We start from this 66-residue minibinder: MTLAEVAELLGGPFESIEDLADAFLDFQAFGGSDDDDDGDDDDDDFLSSEESDSVWRLILRELDDD

Its target is an EVE domain-containing protein from Bacillales: MLLEKSQTRKHQNTWIFQGNPDDFKIDQYISENNEIWWSLNQQHFLDEISKGDIVYIWRSDGKKRGTGGIIARGIISGEPSLSISPSKYWIKNPKDNEKFLIPITIESHLVNVHFIRRAELKEHPQLNDLLILRMANNTNYLVKEEHAKLLHKIWGKYTKLHTKQMRRNELKDTVVNDLEADKAQFDSYYKDGEIKSYYGNRYERKAKNRLRAIEIHGTTCAVCGFDFEDVYGEHGKDFIEIHHKNPLSKLEEATEIDPRTDLVPVCSNCHRMLHRDREHVLSVEELKDIIKNRRENNERNPTKNFSVSR

Structure prediction before any mutation:
Amino acid sequence: MLLEKSQTRKHQNTWIFQGNPDDFKIDQYISENNEIWWSLNQQHFLDEISKGDIVYIWRSDGKKRGTGGIIARGIISGEPSLSISPSKYWIKNPKDNEKFLIPITIESHLVNVHFIRRAELKEHPQLNDLLILRMANNTNYLVKEEHAKLLHKIWGKYTKLHTKQMRRNELKDTVVNDLEADKAQFDSYYKDGEIKSYYGNRYERKAKNRLRAIEIHGTTCAVCGFDFEDVYGEHGKDFIEIHHKNPLSKLEEATEIDPRTDLVPVCSNCHRMLHRDREHVLSVEELKDIIKNRRENNERNPTKNFSVSR
Amino acid sequence: MTLAEVAELLGGPFESIEDLADAFLDFQAFGGSDDDDDGDDDDDDFLSSEESDSVWRLILRELDDD
């Protein structure tokens, strides 16, 4: 029994499956379930649908004209089967008993965020001839390969930015809480001020810079590799101190701190060591060299036991 | 909204669309915790749904594909 294995890659199909939000609570269904089922109403596609095919979920306009578009991507996870389409998500009870249903594992979705809108596809010079844009009455659409390649790239761009947004929101709560804890420890506060009174602008800028530095560089000390979560578990999650490479960049009046180049994550021990001599703040590289040289010296004298008293 | 109008709103100018996108995400995350000269701390300093969608469309059109 010989199979044509060279064709499996080129036969991965991409689909658009459409639903009407006036008939079915599509947004809730997608957001609450990792596994979903979709009807196959264009039955001539039974021979072309395969496990592993990519499916984009299209929400039609419903009551709000012009609001339709692609809200999710998934992978066909099994064979079509005759089944009843049960769901608490139906708004208008379906009349028929059995339909061919396609099982789909949801990979990602853009429910409640900016999704790929019909208008944006119509403006795209290479996607404006997608069949669904001019023949919007079908449930199932096979997407041409050249269109599919573009949709995959666009979907990647949308979901990457959404993932970044979600992470940034998560970090905001942590970073703000850490800054408030630092303020409470340092002094009683200025005036009857809150953190919002005289320091409002500076407070937000410190929070943004810390958040951006964590996003870009992570939470591993650039000098010694310490990570608070590795040691303290959940209690240390997303915590790291941020060091300004250029001392002049600590002056917010000097304008532009670029978190990519000006900031670096450091643990509390290394941060203290970098600043131990106030007139000569060490560079990250200088402190790394100090550690490296000490380690090499210890390896050369392996029985040397330095009491901490020194 | 135009790119220039968005940039001015977000504290530009910006050297790249990536920097503008980052500023927008910061605005979305910190929009209610900025300067307090307004006296009343409410949600009026954020974009309407239509304005936010317009900014999203502009950014996503201009960003390079991965």

Two binder helices lie against a surface rich in lysine and arginine. On helix 2, D22 and D26 form salt bridges while L25 and F30 pack against the target. Helix 3 brings W56 and L60 against target L161, and D65 in the tail pairs with target K157. Every residue numbered above 100 is the target's.

All structures and binding effects here are computed, and none is measured at the bench. Each mutant is made from the parent, the best design so far, and compared with it.

## Mutant 1

True or false: D to L at position 22 with L to V at position 25 would outperform the parent?

Result: False; predicted binding is far worse. In the parent, D22 pairs with K164, R168 and R212, and L25 packs alongside. The mutant cannot be placed reliably. Losing those salt bridges may matter, but either swap could be responsible.

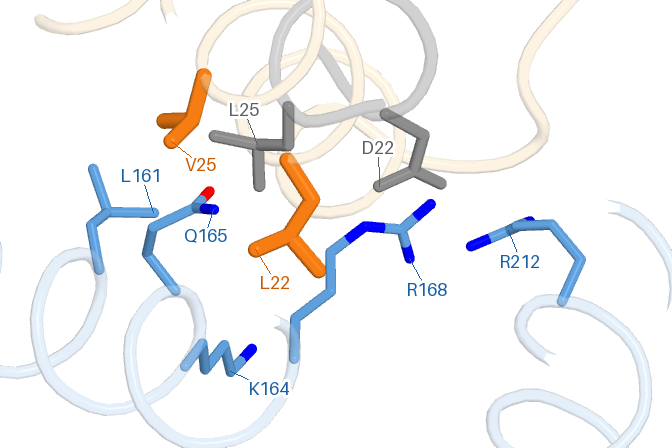
The swaps at 22 and 25 near K164 and R168, with old side chains gray, new ones orange and target residues blue. Each close-up shows one of several predicted models, with close polar atoms joined by dashes; the text follows the consensus of the predictions, so the two can differ.

## Mutant 2

Plainly, does R to E at position 57 help or harm?

Result: Neither, really, as modelled. Both side chains touch H114 and E120. Glutamate gives up a salt bridge to E123 and sits near negative E120, while binder D34 gains a bridge to K208, perhaps compensating. The parent stays.

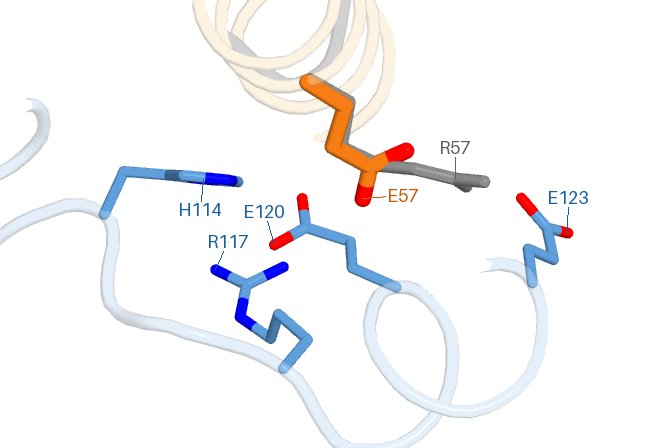
R to E at 57, near H114, E120 and E123.

## Mutant 3

Is the binder worse after L to V at position 60?

Result: No, it is predicted to bind better, and becomes the parent. Valine still packs against K157 and Y158, but loses L161 and a backbone hydrogen bond to K157. Binder W56 now reaches Y158 and H162, and Q28 hydrogen-bonds to Q165. A shorter nonpolar side chain may let its neighbours settle closer.

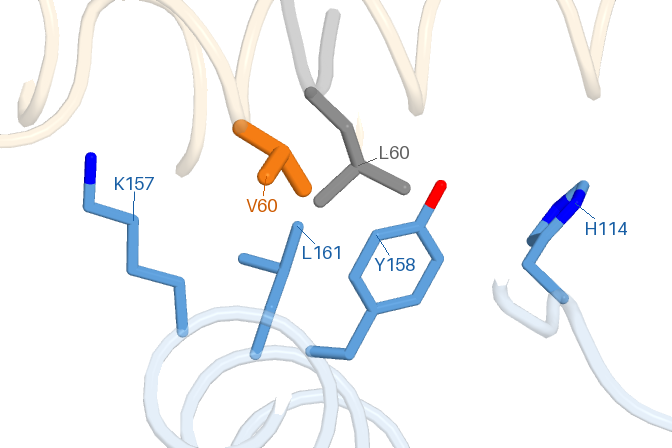
L to V at 60, beside K157, Y158 and L161.

## Mutant 4

How would you describe the impact of D to H at position 65?

Result: Negative, most likely, by the prediction. D65 bridges K153 and K157 in the parent, whereas the mutant finds no dependable placement. Mostly neutral histidine presumably cannot replace an acid between two lysines.

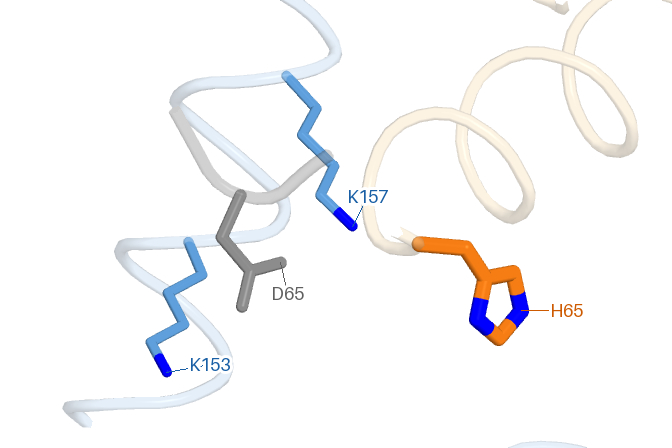
D to H at 65, laid onto the parent's pose near K153 and K157.

## Mutant 5

True or false: F to W at position 30 with R to E at position 57 would beat the parent?

Result: True, as computed, and both carry forward. The larger ring gains V176 and loses L211. At 57, a like-charge encounter with R117 becomes a salt bridge, although E120 is close. That swap alone tied in an earlier parent, so the credit here remains unsettled.

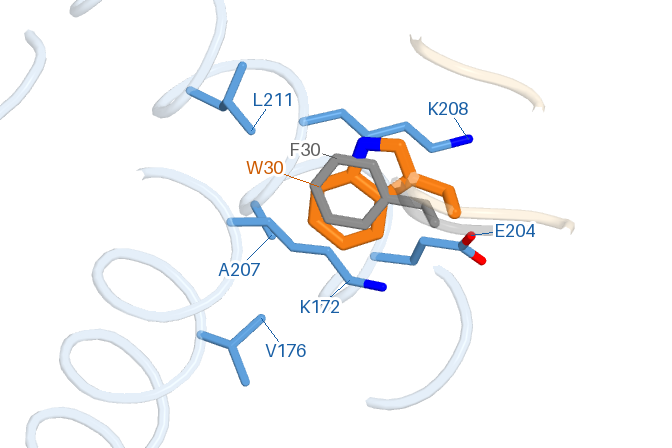
F to W at 30, among K172, V176, K208 and L211.

## Mutant 6

Does D to Q at position 53 help or harm?

Result: It helps predicted binding, and we keep it. Aspartate hydrogen-bonds to H114. Glutamine packs against H114, still touches R117, and hydrogen-bonds to the backbone of F115, probably thanks to its extra reach and amide donor. Binder S52 now bonds to H114.

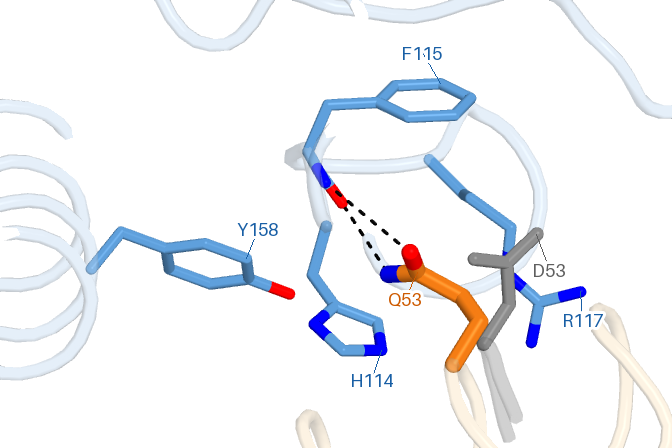
D to Q at 53, beside H114, F115 and R117.

## Mutant 7

Is the binder worse after G to S at position 39?

Result: No, it is expected to bind about the same. Neither residue makes lasting target contact from this loop, and glycine stays.

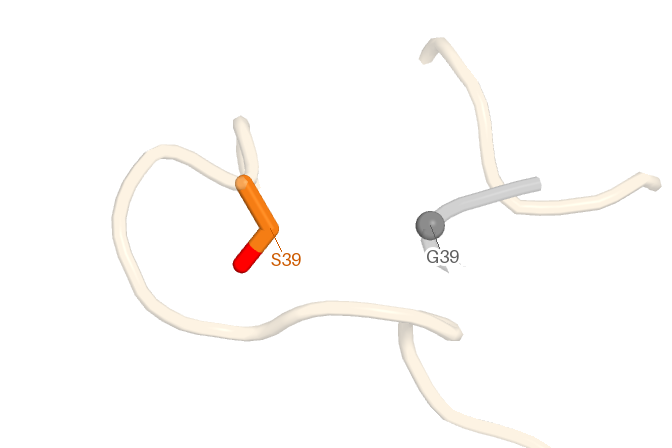
G to S at 39, with the parent laid onto the new pose and no target residue nearby.

## Mutant 8

What impact does V to Q at position 60 have?

Result: Strongly negative, the prediction says. Valine rests against K157 and Y158; with glutamine, the binder's placement becomes uncertain. A longer, polar side chain seems ill suited to an aromatic ring and a lysine's hydrocarbon stem.

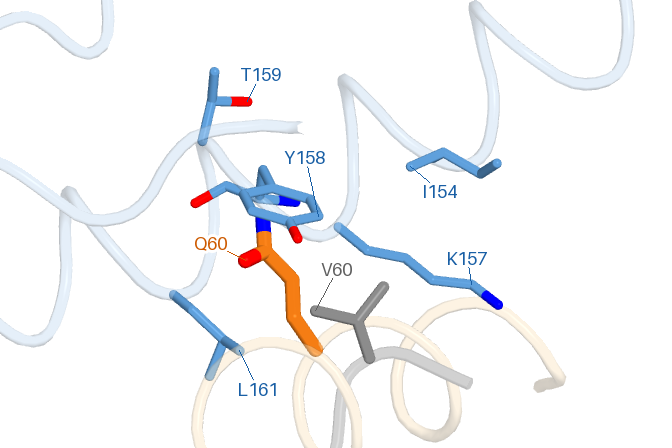
V to Q at 60, laid onto the parent's pose near K157 and Y158.

## Mutant 9

True or false: D to G at position 19 would outperform the parent?

Result: False; the two are predicted to tie, and aspartate stays. Here D19 only grazes R260, and glycine has no steady contact, so this acid appears dispensable.

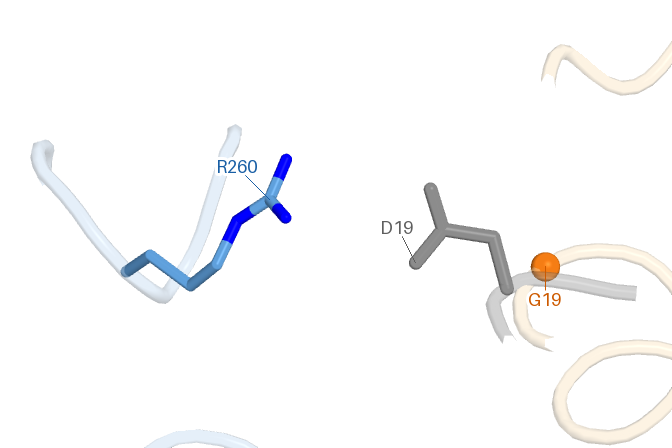
D to G at 19, near R260.

## Mutant 10

Does D to I at position 37 help or harm?

Result: It harms modelled binding. Neither loop residue holds a target contact, so the contacts leave this loss unexplained.

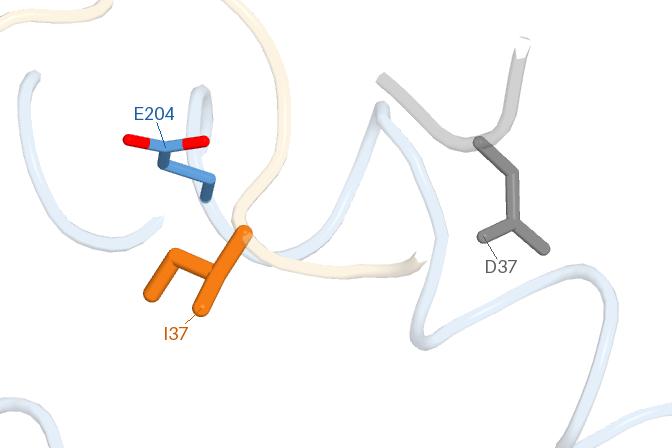
D to I at 37 near E204, with the parent laid onto the new pose.

## Mutant 11

Is the binder worse after Q to L at position 28?

Result: No, predicted binding improves, giving a new parent. Both residues merely brush H114 and Q165, but binder L25 gains packing against L161. The benefit may therefore be indirect, through a snugger nonpolar patch.

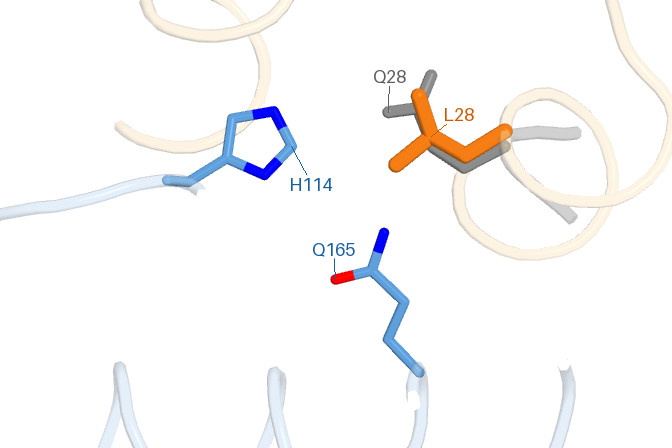
Q to L at 28, near H114 and Q165.

## Mutant 12

How would you describe the impact of S to L at position 33?

Result: Negligible, most likely, as computed. Serine skims E204, and leucine skims K172 too, probably burying too little surface to matter. Serine stays.

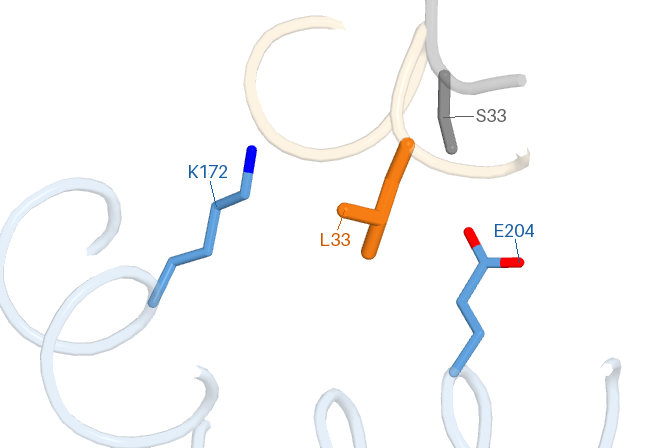
S to L at 33, near K172 and E204.

## Mutant 13

True or false: W to F at position 30 with W to A at position 56 would beat the parent?

Result: False; they tie in the prediction, and the parent stays. Phenylalanine trades V176 for L211. Alanine keeps H114 but loses Y158, L161, H162 and Q165. New packing of binder F24 against H114 and D22 against R212 may offset that loss.

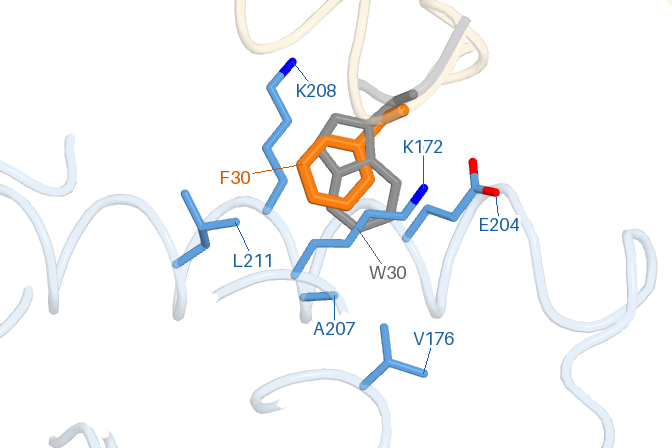
W to F at 30, among K172, V176, K208 and L211.

## Mutant 14

Plainly, does L to K at position 25 help or harm?

Result: It harms predicted binding greatly. Lysine still lies against K164, Q165 and R168, but loses L161 and brings positive charge close to R168. Binder D22 also loses its bridge to K164. Repulsion and poorer nonpolar packing probably both contribute.

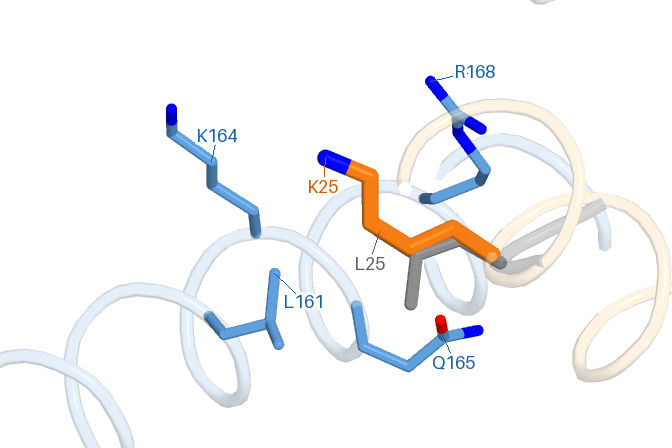
L to K at 25, beside L161, K164 and R168.

## Mutant 15

Is the binder worse after S to R at position 54?

Result: No, modelled binding is about the same, so serine stays. Serine hardly reaches R117. Arginine pairs with E123 but approaches positive R117, and the two effects may cancel.

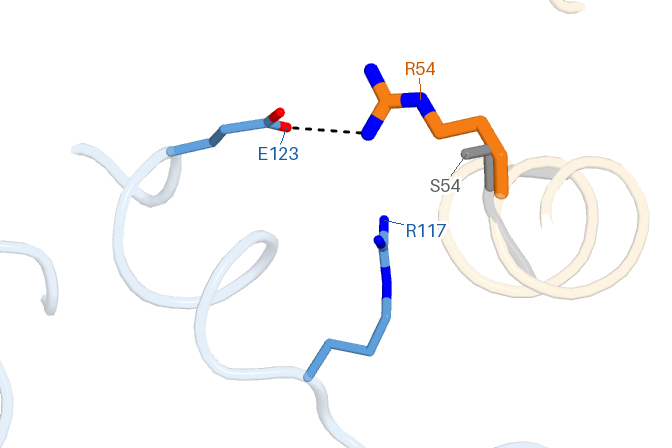
S to R at 54, near R117 and E123.

## Mutant 16

What impact does V to D at position 60 have?

Result: Strongly negative, by the prediction. Valine's packing against K157 and Y158 gives way to an uncertain binding arrangement. Aspartate is similar in size, so the likely problem is burying a charge, even beside a lysine.

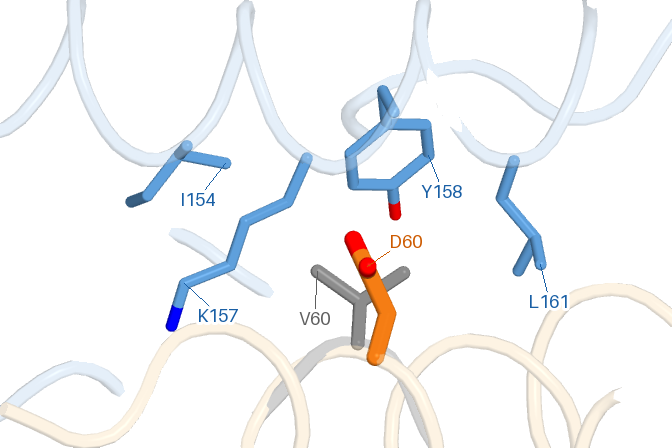
V to D at 60, laid onto the parent's pose near K157 and Y158.

## Mutant 17

True or false: D to S at position 34 with W to A at position 56 would outperform the parent?

Result: False; a tie is predicted, and neither swap is kept. Position 34 has no stable contact either way. Alanine at 56 again retains only H114, which binder F24 also reaches. Tryptophan's broad contact looks replaceable.

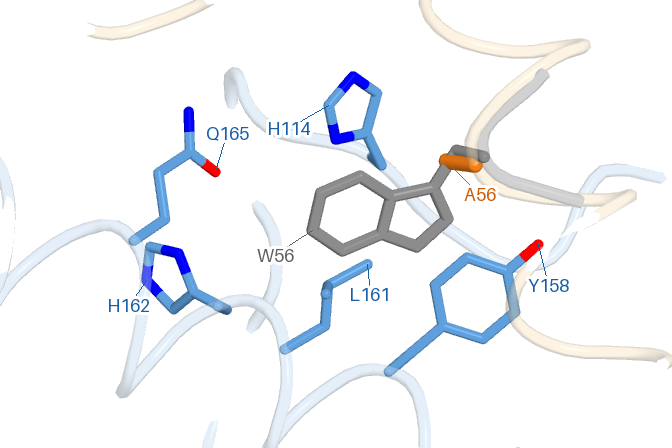
W to A at 56, among H114, Y158, L161 and H162.

## What this target wants

The best design overall is mutant 11: MTLAEVAELLGGPFESIEDLADAFLDFLAWGGSDDDDDGDDDDDDFLSSEESQSVWELIVRELDDD

It carries L28, W30, Q53, E57 and V60, has a confidently modelled interface, and is predicted to bind far better than the start.

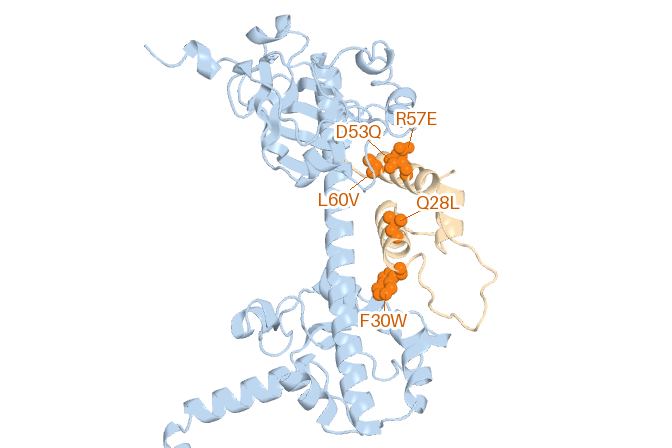
The final complex, with the target pale blue, the binder pale orange and side chains that differ from the start as orange spheres.

The predictions favor nonpolar packing flanked by acids that meet the target's lysines and arginines. On helix 2, that means leucine at 25, supported by leucine at 28, and an aromatic ring at 30, where tryptophan has no clear edge over phenylalanine. D22 and D26 supply salt bridges around R168, though neither is tested alone.

On helix 3, they favor compact, nonpolar valine at 60 and glutamine at 53, which reaches the backbone of F115. E57 pairs with R117, but its own benefit is unproven, and W56 seems less essential than its contacts suggest. In the tail, they favor an acid at 65 for K153 and K157.

They disfavor positive charge at 25, polar or charged residues at 60, histidine at 65, leucine at 22 together with valine at 25 and, for unclear reasons, isoleucine at 37. Even on this positive surface, an acid appears useful where it can pair with a charged tip, and costly where it displaces nonpolar packing.